Recognition of ClpS by a helical minibinder

The target was the Clp protease protein ClpS from Cytophagia, or possibly one domain of it: MRLSYKEQESVDVLEEVVEEDLCDLVVFNDDVNTFEHVINILMKVCKHSAEQAEQCTLLIHYKGKCTVKHGSFTELRPMCESILDAGITATVM

The starting binder was 82 residues long: MEEEKKKIERKKKIKKLKNAIEQLEFNFSVIIRMLKKLERIIEAGADPKSIKKELDEFQIAVENFLKIFKKIIKLIEELISQ

Co-folded model of the target and the binder:
Amino acid sequence: MRLSYKEQESVDVLEEVVEEDLCDLVVFNDDVNTFEHVINILMKVCKHSAEQAEQCTLLIHYKGKCTVKHGSFTELRPMCESILDAGITATVM
Amino acid sequence: MEEEKKKIERKKKIKKLKNAIEQLEFNFSVIIRMLKKLERIIEAGADPKSIKKELDEFQIAVENFLKIFKKIIKLIEELISQ
Repeated sequence: MRLSYKEQESVDVLEEVVEEDLCDLVVFNDDVNTFEHVINILMKVCKHSAEQAEQCTLLIHYKGKCTVKHGSFTELRPMCESILDAGITATVM
Repeated sequence: MEEEKKKIERKKKIKKLKNAIEQLEFNFSVIIRMLKKLERIIEAGADPKSIKKELDEFQIAVENFLKIFKKIIKLIEELISQ
């Protein structure tokens, strides 16, 4: 019975995680980045198949943006930071 | 028992507020990055269509920021009214 505080905090964290709002990772168009670069980053960071990454890259180009992943803010933030570090404009909504 | 439930619910709301503030801070950093990009492309003489496209994306990000701001206000008001 040495984990009662940790178990209570784990339950609180689990309830908070379960109740976290669903966010969108949105990638915006950028004239500087090649299609190949955007496709590669989406596959590496978002775990897209080649087909998904190509479709999203086309949407980004022609419509200005694409939602590339859904999740909690906590989950999406590090993914978004990786995309930003690669020189691609993105945010969590 | 009822007081413990209220303490847990308050602690949960405070955690939601902290998370929303983190979201606000992150979204603001992206907004500043987008605004600095707008400045750079305008100085570089980008065509009006390219500038307008970037401005529209910036506006979408600002609208999302305001949405988070409203959520924070609501959470604070709920905490005050307990």

The site combined a helical surface of the target, bearing F73, R77, C80, E81 and L84, with strands carrying F28, K65, T91, V92 and M93. Acidic residues bordered it, among them E15, E19, D21 and D30. The binder met this site with two helices, the first presenting K12, Q23, F26, N27, V30, R33, M34 and K37, and the second E57, I60, N64 and K71.

All structures and outcomes here were computed, and none was measured in an experiment. Each variant was made from the current lead, meaning the best binder so far, and compared with it.

1. The first variant changed F to E at position 26, E to F at 57, N to S at 64 and K to Y at 71. The modelled interface deteriorated sharply, and the binder could not be placed reliably. In the starting design, binder F26 lay among target F73, R77, C80, E81 and V92, while binder N64 hydrogen-bonded to the backbone of target V92. Burying a carboxylate in place of the ring was probably costly, though the four changes could not be separated.

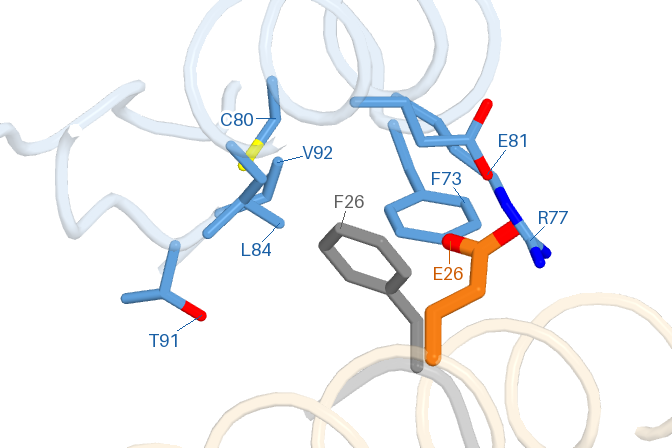
F to E at position 26, overlaid on the earlier pose near target F73, C80 and V92, with the old side chain gray, the new one orange and target residues blue. Dashes in these pictures mark polar contacts in a single prediction; the text follows the consensus of the predictions, so the two can differ.

2. Q to R at position 23 was combined with F to W at 26, V to W at 30 and K to Q at 53. This variant was predicted to bind far worse and gave no trustworthy complex. Binder Q23, F26 and V30 had formed a row along the first helix, against target residues including F73, V92 and T91. Enlarging all three may have crowded that face.

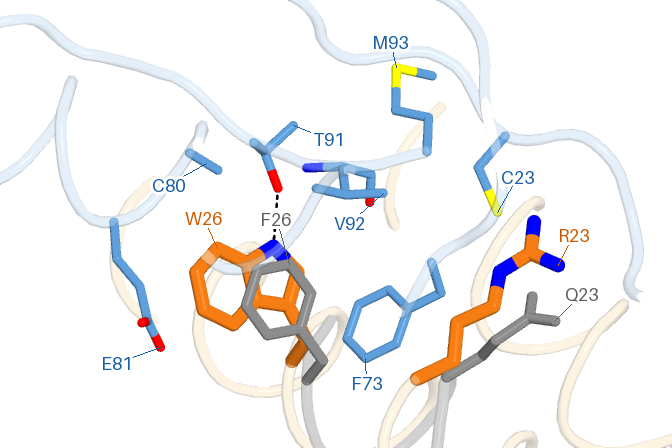
F to W at position 26 and Q to R at 23, with target F73, C80, V92 and M93.

3. With I to W at position 60 and K to Y at 71, the modelled interface deteriorated. The tryptophan kept the second helix against target K65 and M93 and also reached V26 and F28. However, the salt bridge from position 71 to target D21 became a hydrogen bond, and binder M34 lost target T89. The added packing apparently did not repay those losses.

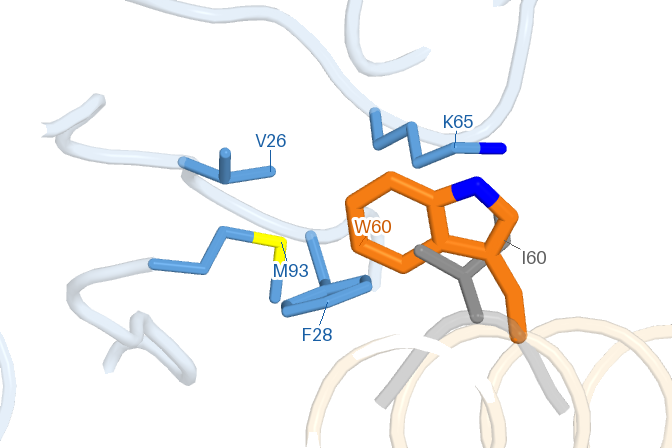
I to W at position 60, with target V26, F28, K65 and M93.

4. Changing K to R at position 15, F to Y at 26, S to H at 50 and N to L at 64 made predicted binding much worse. The resulting geometry was too uncertain to interpret. Positions 15 and 50 had only grazed the target, so suspicion fell on the other two. Tyrosine added a hydroxyl to a closely surrounded ring, and a leucine side chain could not hydrogen-bond to the backbone of target V92.

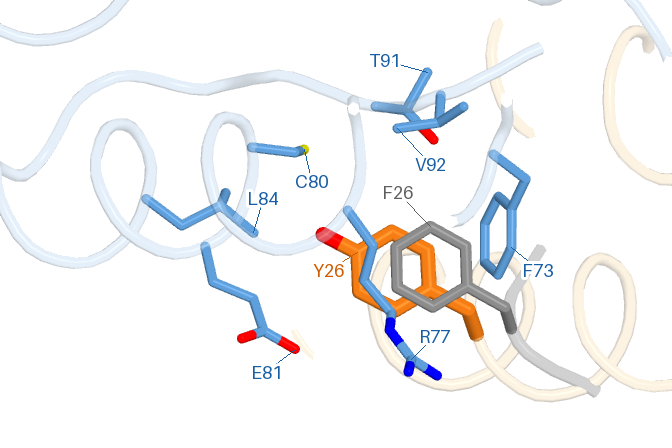
F to Y at position 26, with target F73, R77, C80 and V92.

5. K to H at position 15, paired with V to Y at 30, caused a large deterioration in the modelled interface. The histidine met target V17, and the tyrosine reached target F28 as well as T91, the valine's old partner. The binder shifted: its N19 gained a hydrogen bond to target E20, but its N27 lost one to target T91, and its M34 left target F28 and T89. The larger ring probably displaced its neighbours.

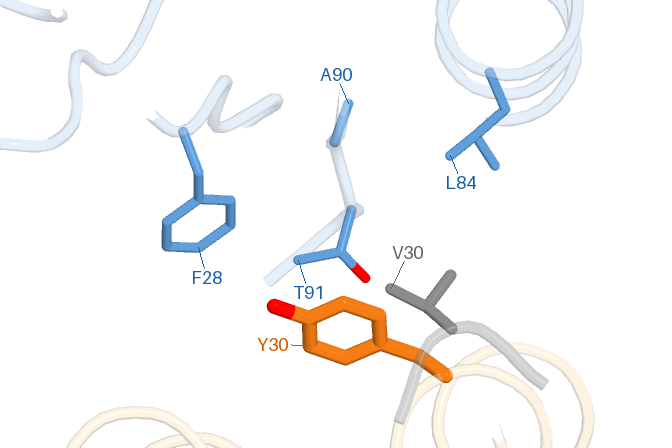
V to Y at position 30, with target F28, L84, A90 and T91.

6. A variant with K to R at position 11 and E to Q at 54 was predicted to bind better and became the current lead. Position 11 had no lasting contact before or after. Binder Q54 formed a new hydrogen bond to the backbone of target N29, as did binder E57. Removing a negative charge may have eased the second helix toward the acidic loop containing target D30 and D31.

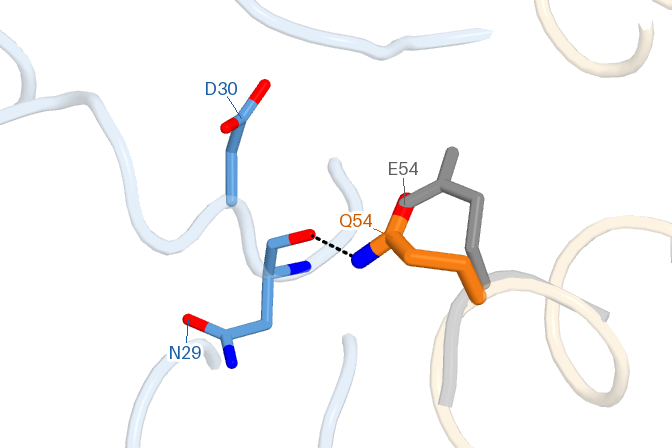
E to Q at position 54, with target N29 and D30.

7. K to R at position 16, Q to F at 23, R to D at 33 and K to N at 37 were introduced together, and the modelled interface deteriorated. Binder F23 extended its packing from target F73 to C23, V92 and M93. Position 33, however, lost target L84, and position 37 lost both a salt bridge to target D30 and a hydrogen bond to target T89. Long, positive side chains seemed better suited to this acidic margin.

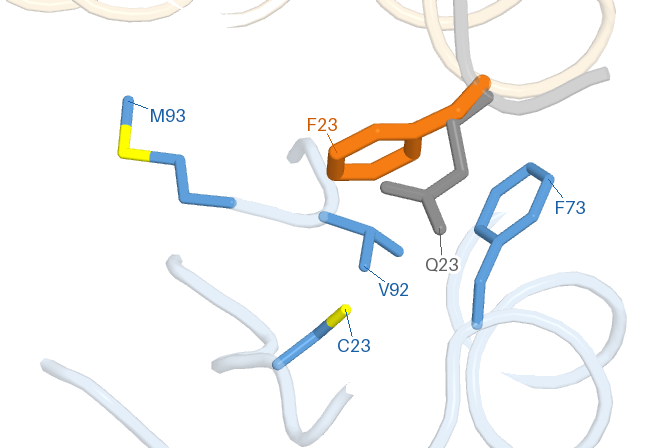
Q to F at position 23, with target C23, F73, V92 and M93.

8. The changes were V to A at position 30, E to Q at 57, I to A at 60 and A to V at 61. Predicted binding was worse. Binder Q57 hydrogen-bonded to the target backbone at G64 instead of N29, and binder V61 met target F28. The alanines, though, scarcely reached target T91, K65 and M93, suggesting that the branched side chains had filled useful space over the strands.

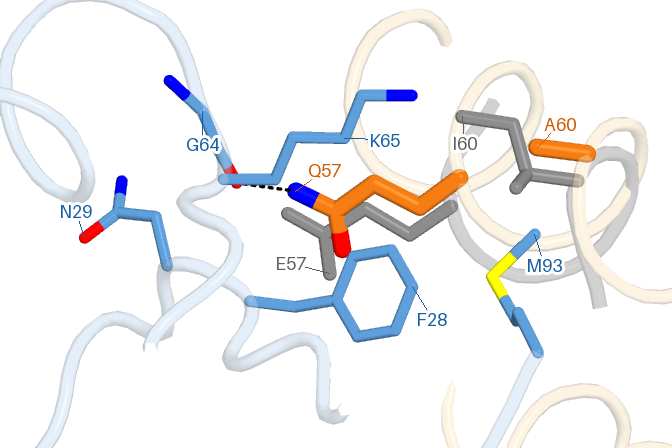
E to Q at position 57 and I to A at 60, with target F28, G64, K65 and M93.

9. On its own, K to N at position 53 improved the modelled interface, and the change was carried forward. Neither side chain held a consistent contact from this position on the second helix, and binder I60 lost its packing against target M93. The contacts did not explain the gain.

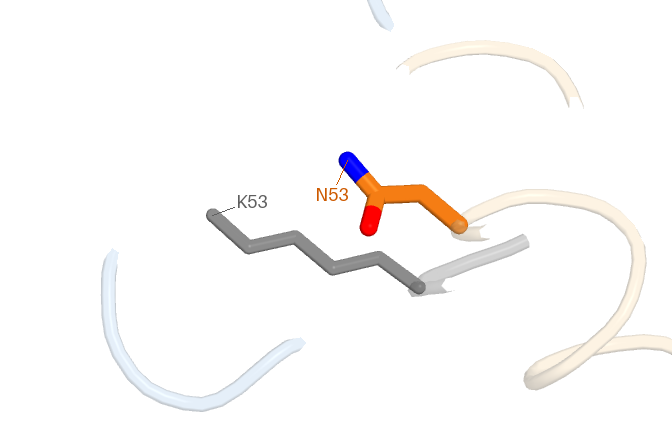
K to N at position 53, with no target residue near enough to draw.

10. K to Y at position 12 and E to A at 57 left predicted binding about the same, and neither was kept. Position 12 made no stable contact in either form. The alanine retained target F28 but lost N29. As the binder shifted, its R33 gained a salt bridge to target D85, while its D47 approached the like charge of target D31. Gains and losses may have cancelled.

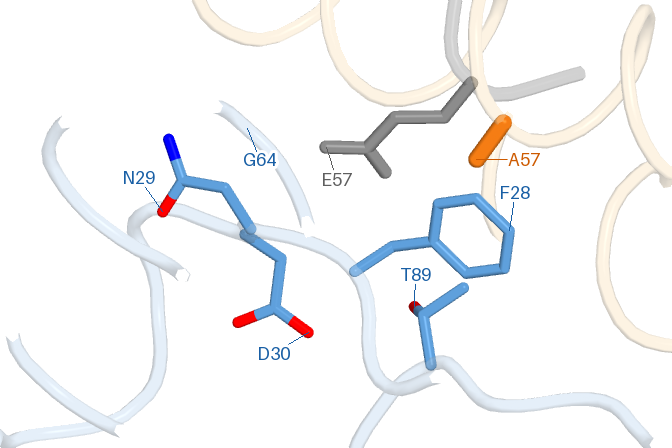
E to A at position 57, with target F28, N29 and D30.

11. After E to D at position 4, R to Y at 11, F to L at 26 and R to N at 33, the modelled interface deteriorated greatly. Binder L26 kept target F73, C80 and V92 but no longer reached R77 or E81, and binder N33 lost target L84. New contacts from binder Y11 and E22 did not compensate. Hydrophobicity alone may have been insufficient at position 26, although the loss of R33 could also have contributed.

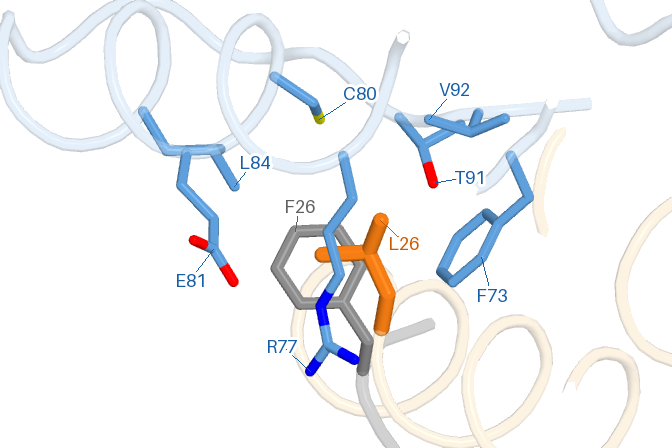
F to L at position 26, with target F73, R77, C80, E81 and V92.

12. A variant carrying E to M at position 4 and F to E at 26 was predicted to bind far worse, with no dependable docking arrangement. Position 4 had lain outside the interface, which made the glutamate the likelier cause. It would have put a charge against nonpolar target F73 and V92, close to the already negative E81.

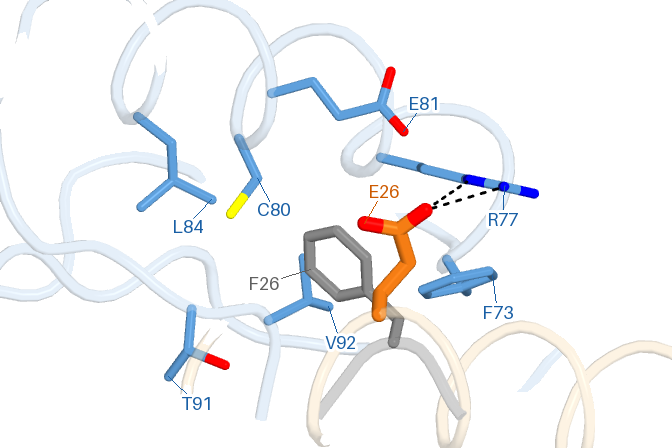
F to E at position 26, with target F73, C80, E81 and V92.

13. With I to L at position 41 and S to A at 50, the modelled interface was essentially unchanged, and the current lead stood. Neither residue at 41 engaged the target. The alanine removed a hydrogen bond to target D31, which was apparently worth little, as is common where water competes for polar groups at an interface rim.

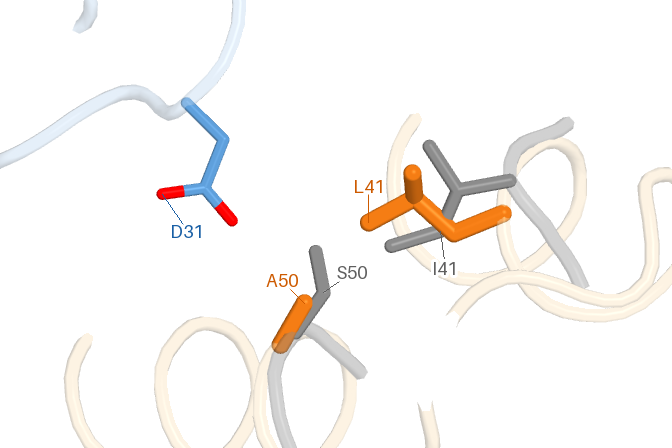
S to A at position 50 and I to L at 41, with target D31.

14. Q to Y at position 23 and F to N at 26 made predicted binding far worse, leaving the binder's placement unresolved. Both original residues had rested against target F73. A small, polar asparagine was probably a poor substitute for the phenyl ring, though the tyrosine's share was unknown.

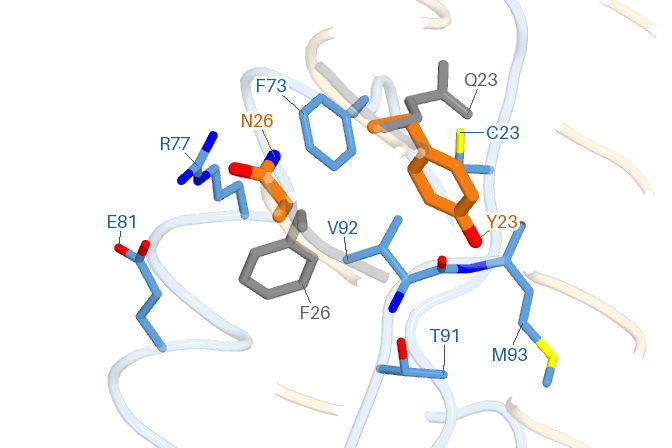
F to N at position 26 and Q to Y at 23, overlaid on the earlier pose near target F73, R77 and V92.

15. The single change K to N at position 12 made no appreciable difference to the modelled interface and was not retained. The asparagine lay against target V18, whereas the lysine had no steady partner in the current lead. Its charge seemed dispensable, despite its salt bridges to target E15 and E19 in the starting design.

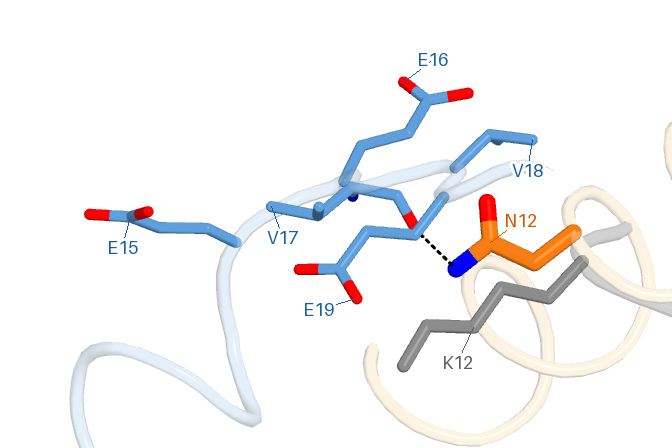
K to N at position 12, with target E15, V18 and E19.

16. K to I at position 15 was tried with K to R at 67. Predicted binding stayed roughly level, so the current lead remained. Position 15 exchanged contact with target E16 for E15 and V18, and binder R67 only brushed target M93. Binder E22 gained packing against target F73 and a salt bridge to target R77, but these additions brought no evident benefit.

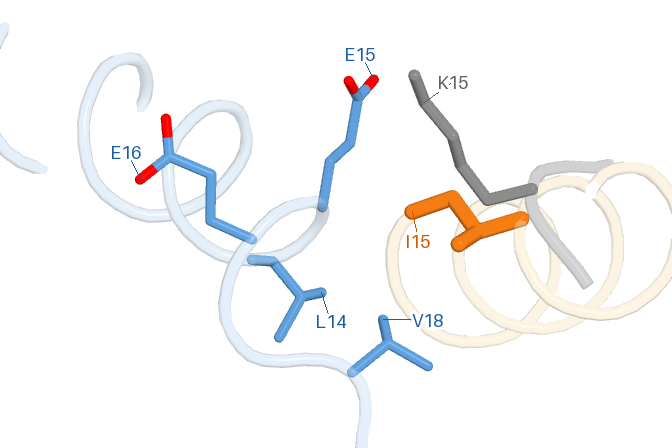
K to I at position 15, with target L14, E15, E16 and V18.

17. Combining K to I at position 15 with N to T at 27, R to L at 33 and I to K at 60 made the modelled interface deteriorate severely. Binder I15 lay against target L14, E15 and V18. Position 27, however, lost its hydrogen bonds to target T91 and the V92 backbone, and position 33 lost one to the backbone of target L84. Binder K60 also faced target K65. Repulsion and lost hydrogen bonds plausibly outweighed the new packing.

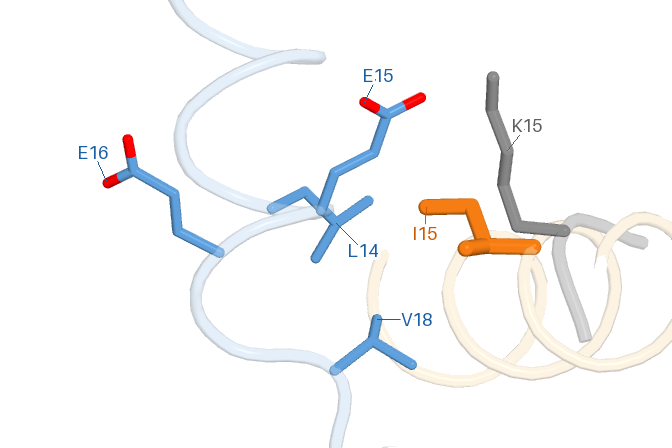
K to I at position 15, beside target L14, E15, E16 and V18.

18. A variant with K to I at position 15, N to Q at 19, E to N at 22 and E to A at 57 was predicted to bind better and became the current lead. The binder shifted, with its I15 against target L14, E15 and V18, its K12 and K16 against target V18, and its Q19 against target E20. Binder A57 kept target F28, and binder R33 gained a salt bridge to target D85, although the hydrogen bonds to target N29 were lost. Broader packing and the removal of two negative charges may have suited this acidic target. I15 and A57 had each appeared earlier without a gain, so neither could be credited alone.

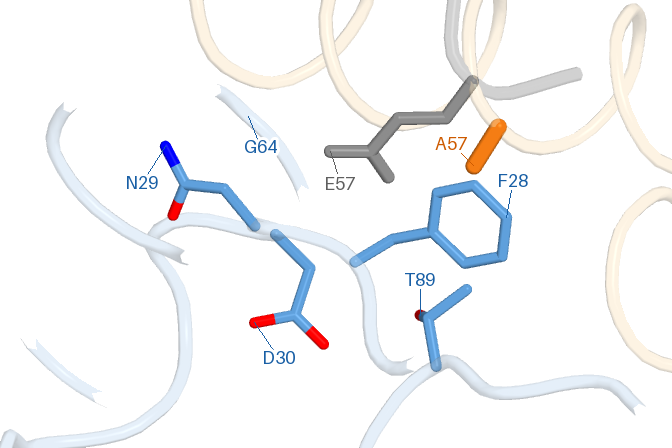
E to A at position 57, with target F28, N29, D30 and T89.

Variant 18 was the best design overall. It carried R11, I15, Q19, N22, N53, Q54 and A57, had a confidently modelled interface, and was predicted to bind far better than the start. Its sequence was: MEEEKKKIERRKKIIKLKQAINQLEFNFSVIIRMLKKLERIIEAGADPKSIKNQLDAFQIAVENFLKIFKKIIKLIEELISQ

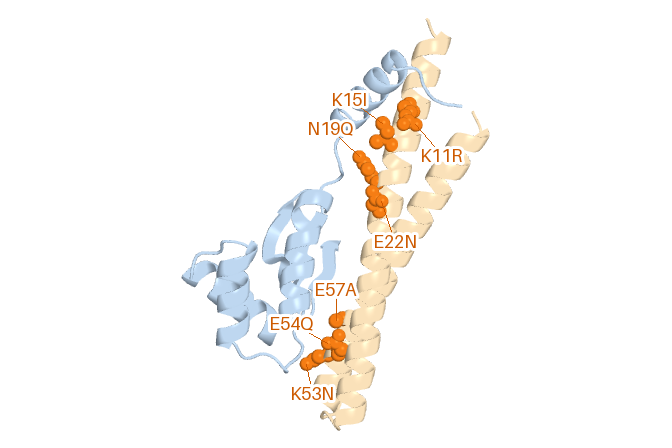
The final complex, with the target pale blue, the binder pale orange and side chains that differ from the start as orange spheres.

The predictions favored phenylalanine at binder position 26, seated among target F73, R77, C80, E81 and V92. Every variant that replaced it, whether with E, N, L, Y or W, was predicted to bind far worse, although each also carried other changes. Over the target's strands, the preference was for medium-sized nonpolar side chains: binder V30 on target T91, binder M34 on target F28 and T89, and binder I60 on target F28 and M93. Alanine sufficed at position 57.

Around this core, the predictions favored positive side chains at binder positions 33, 37 and 71, facing target D85, D30 and D21, and an asparagine at 64 bonded to the backbone of target V92. Neutral amides suited positions 53 and 54, which in the final model hydrogen-bonded to target D31 and T89. Isoleucine at 15 extended the packing to target L14 and V18, but accompanied a gain in only one combination.

The changes to avoid, judged mostly from combined variants, were replacement of binder F26, large rings or alanine at positions 30 and 60, a positive charge facing target K65, and loss of the polar groups at binder positions 27, 33, 37 and 64. New contacts made at the expense of these features did not improve predicted binding.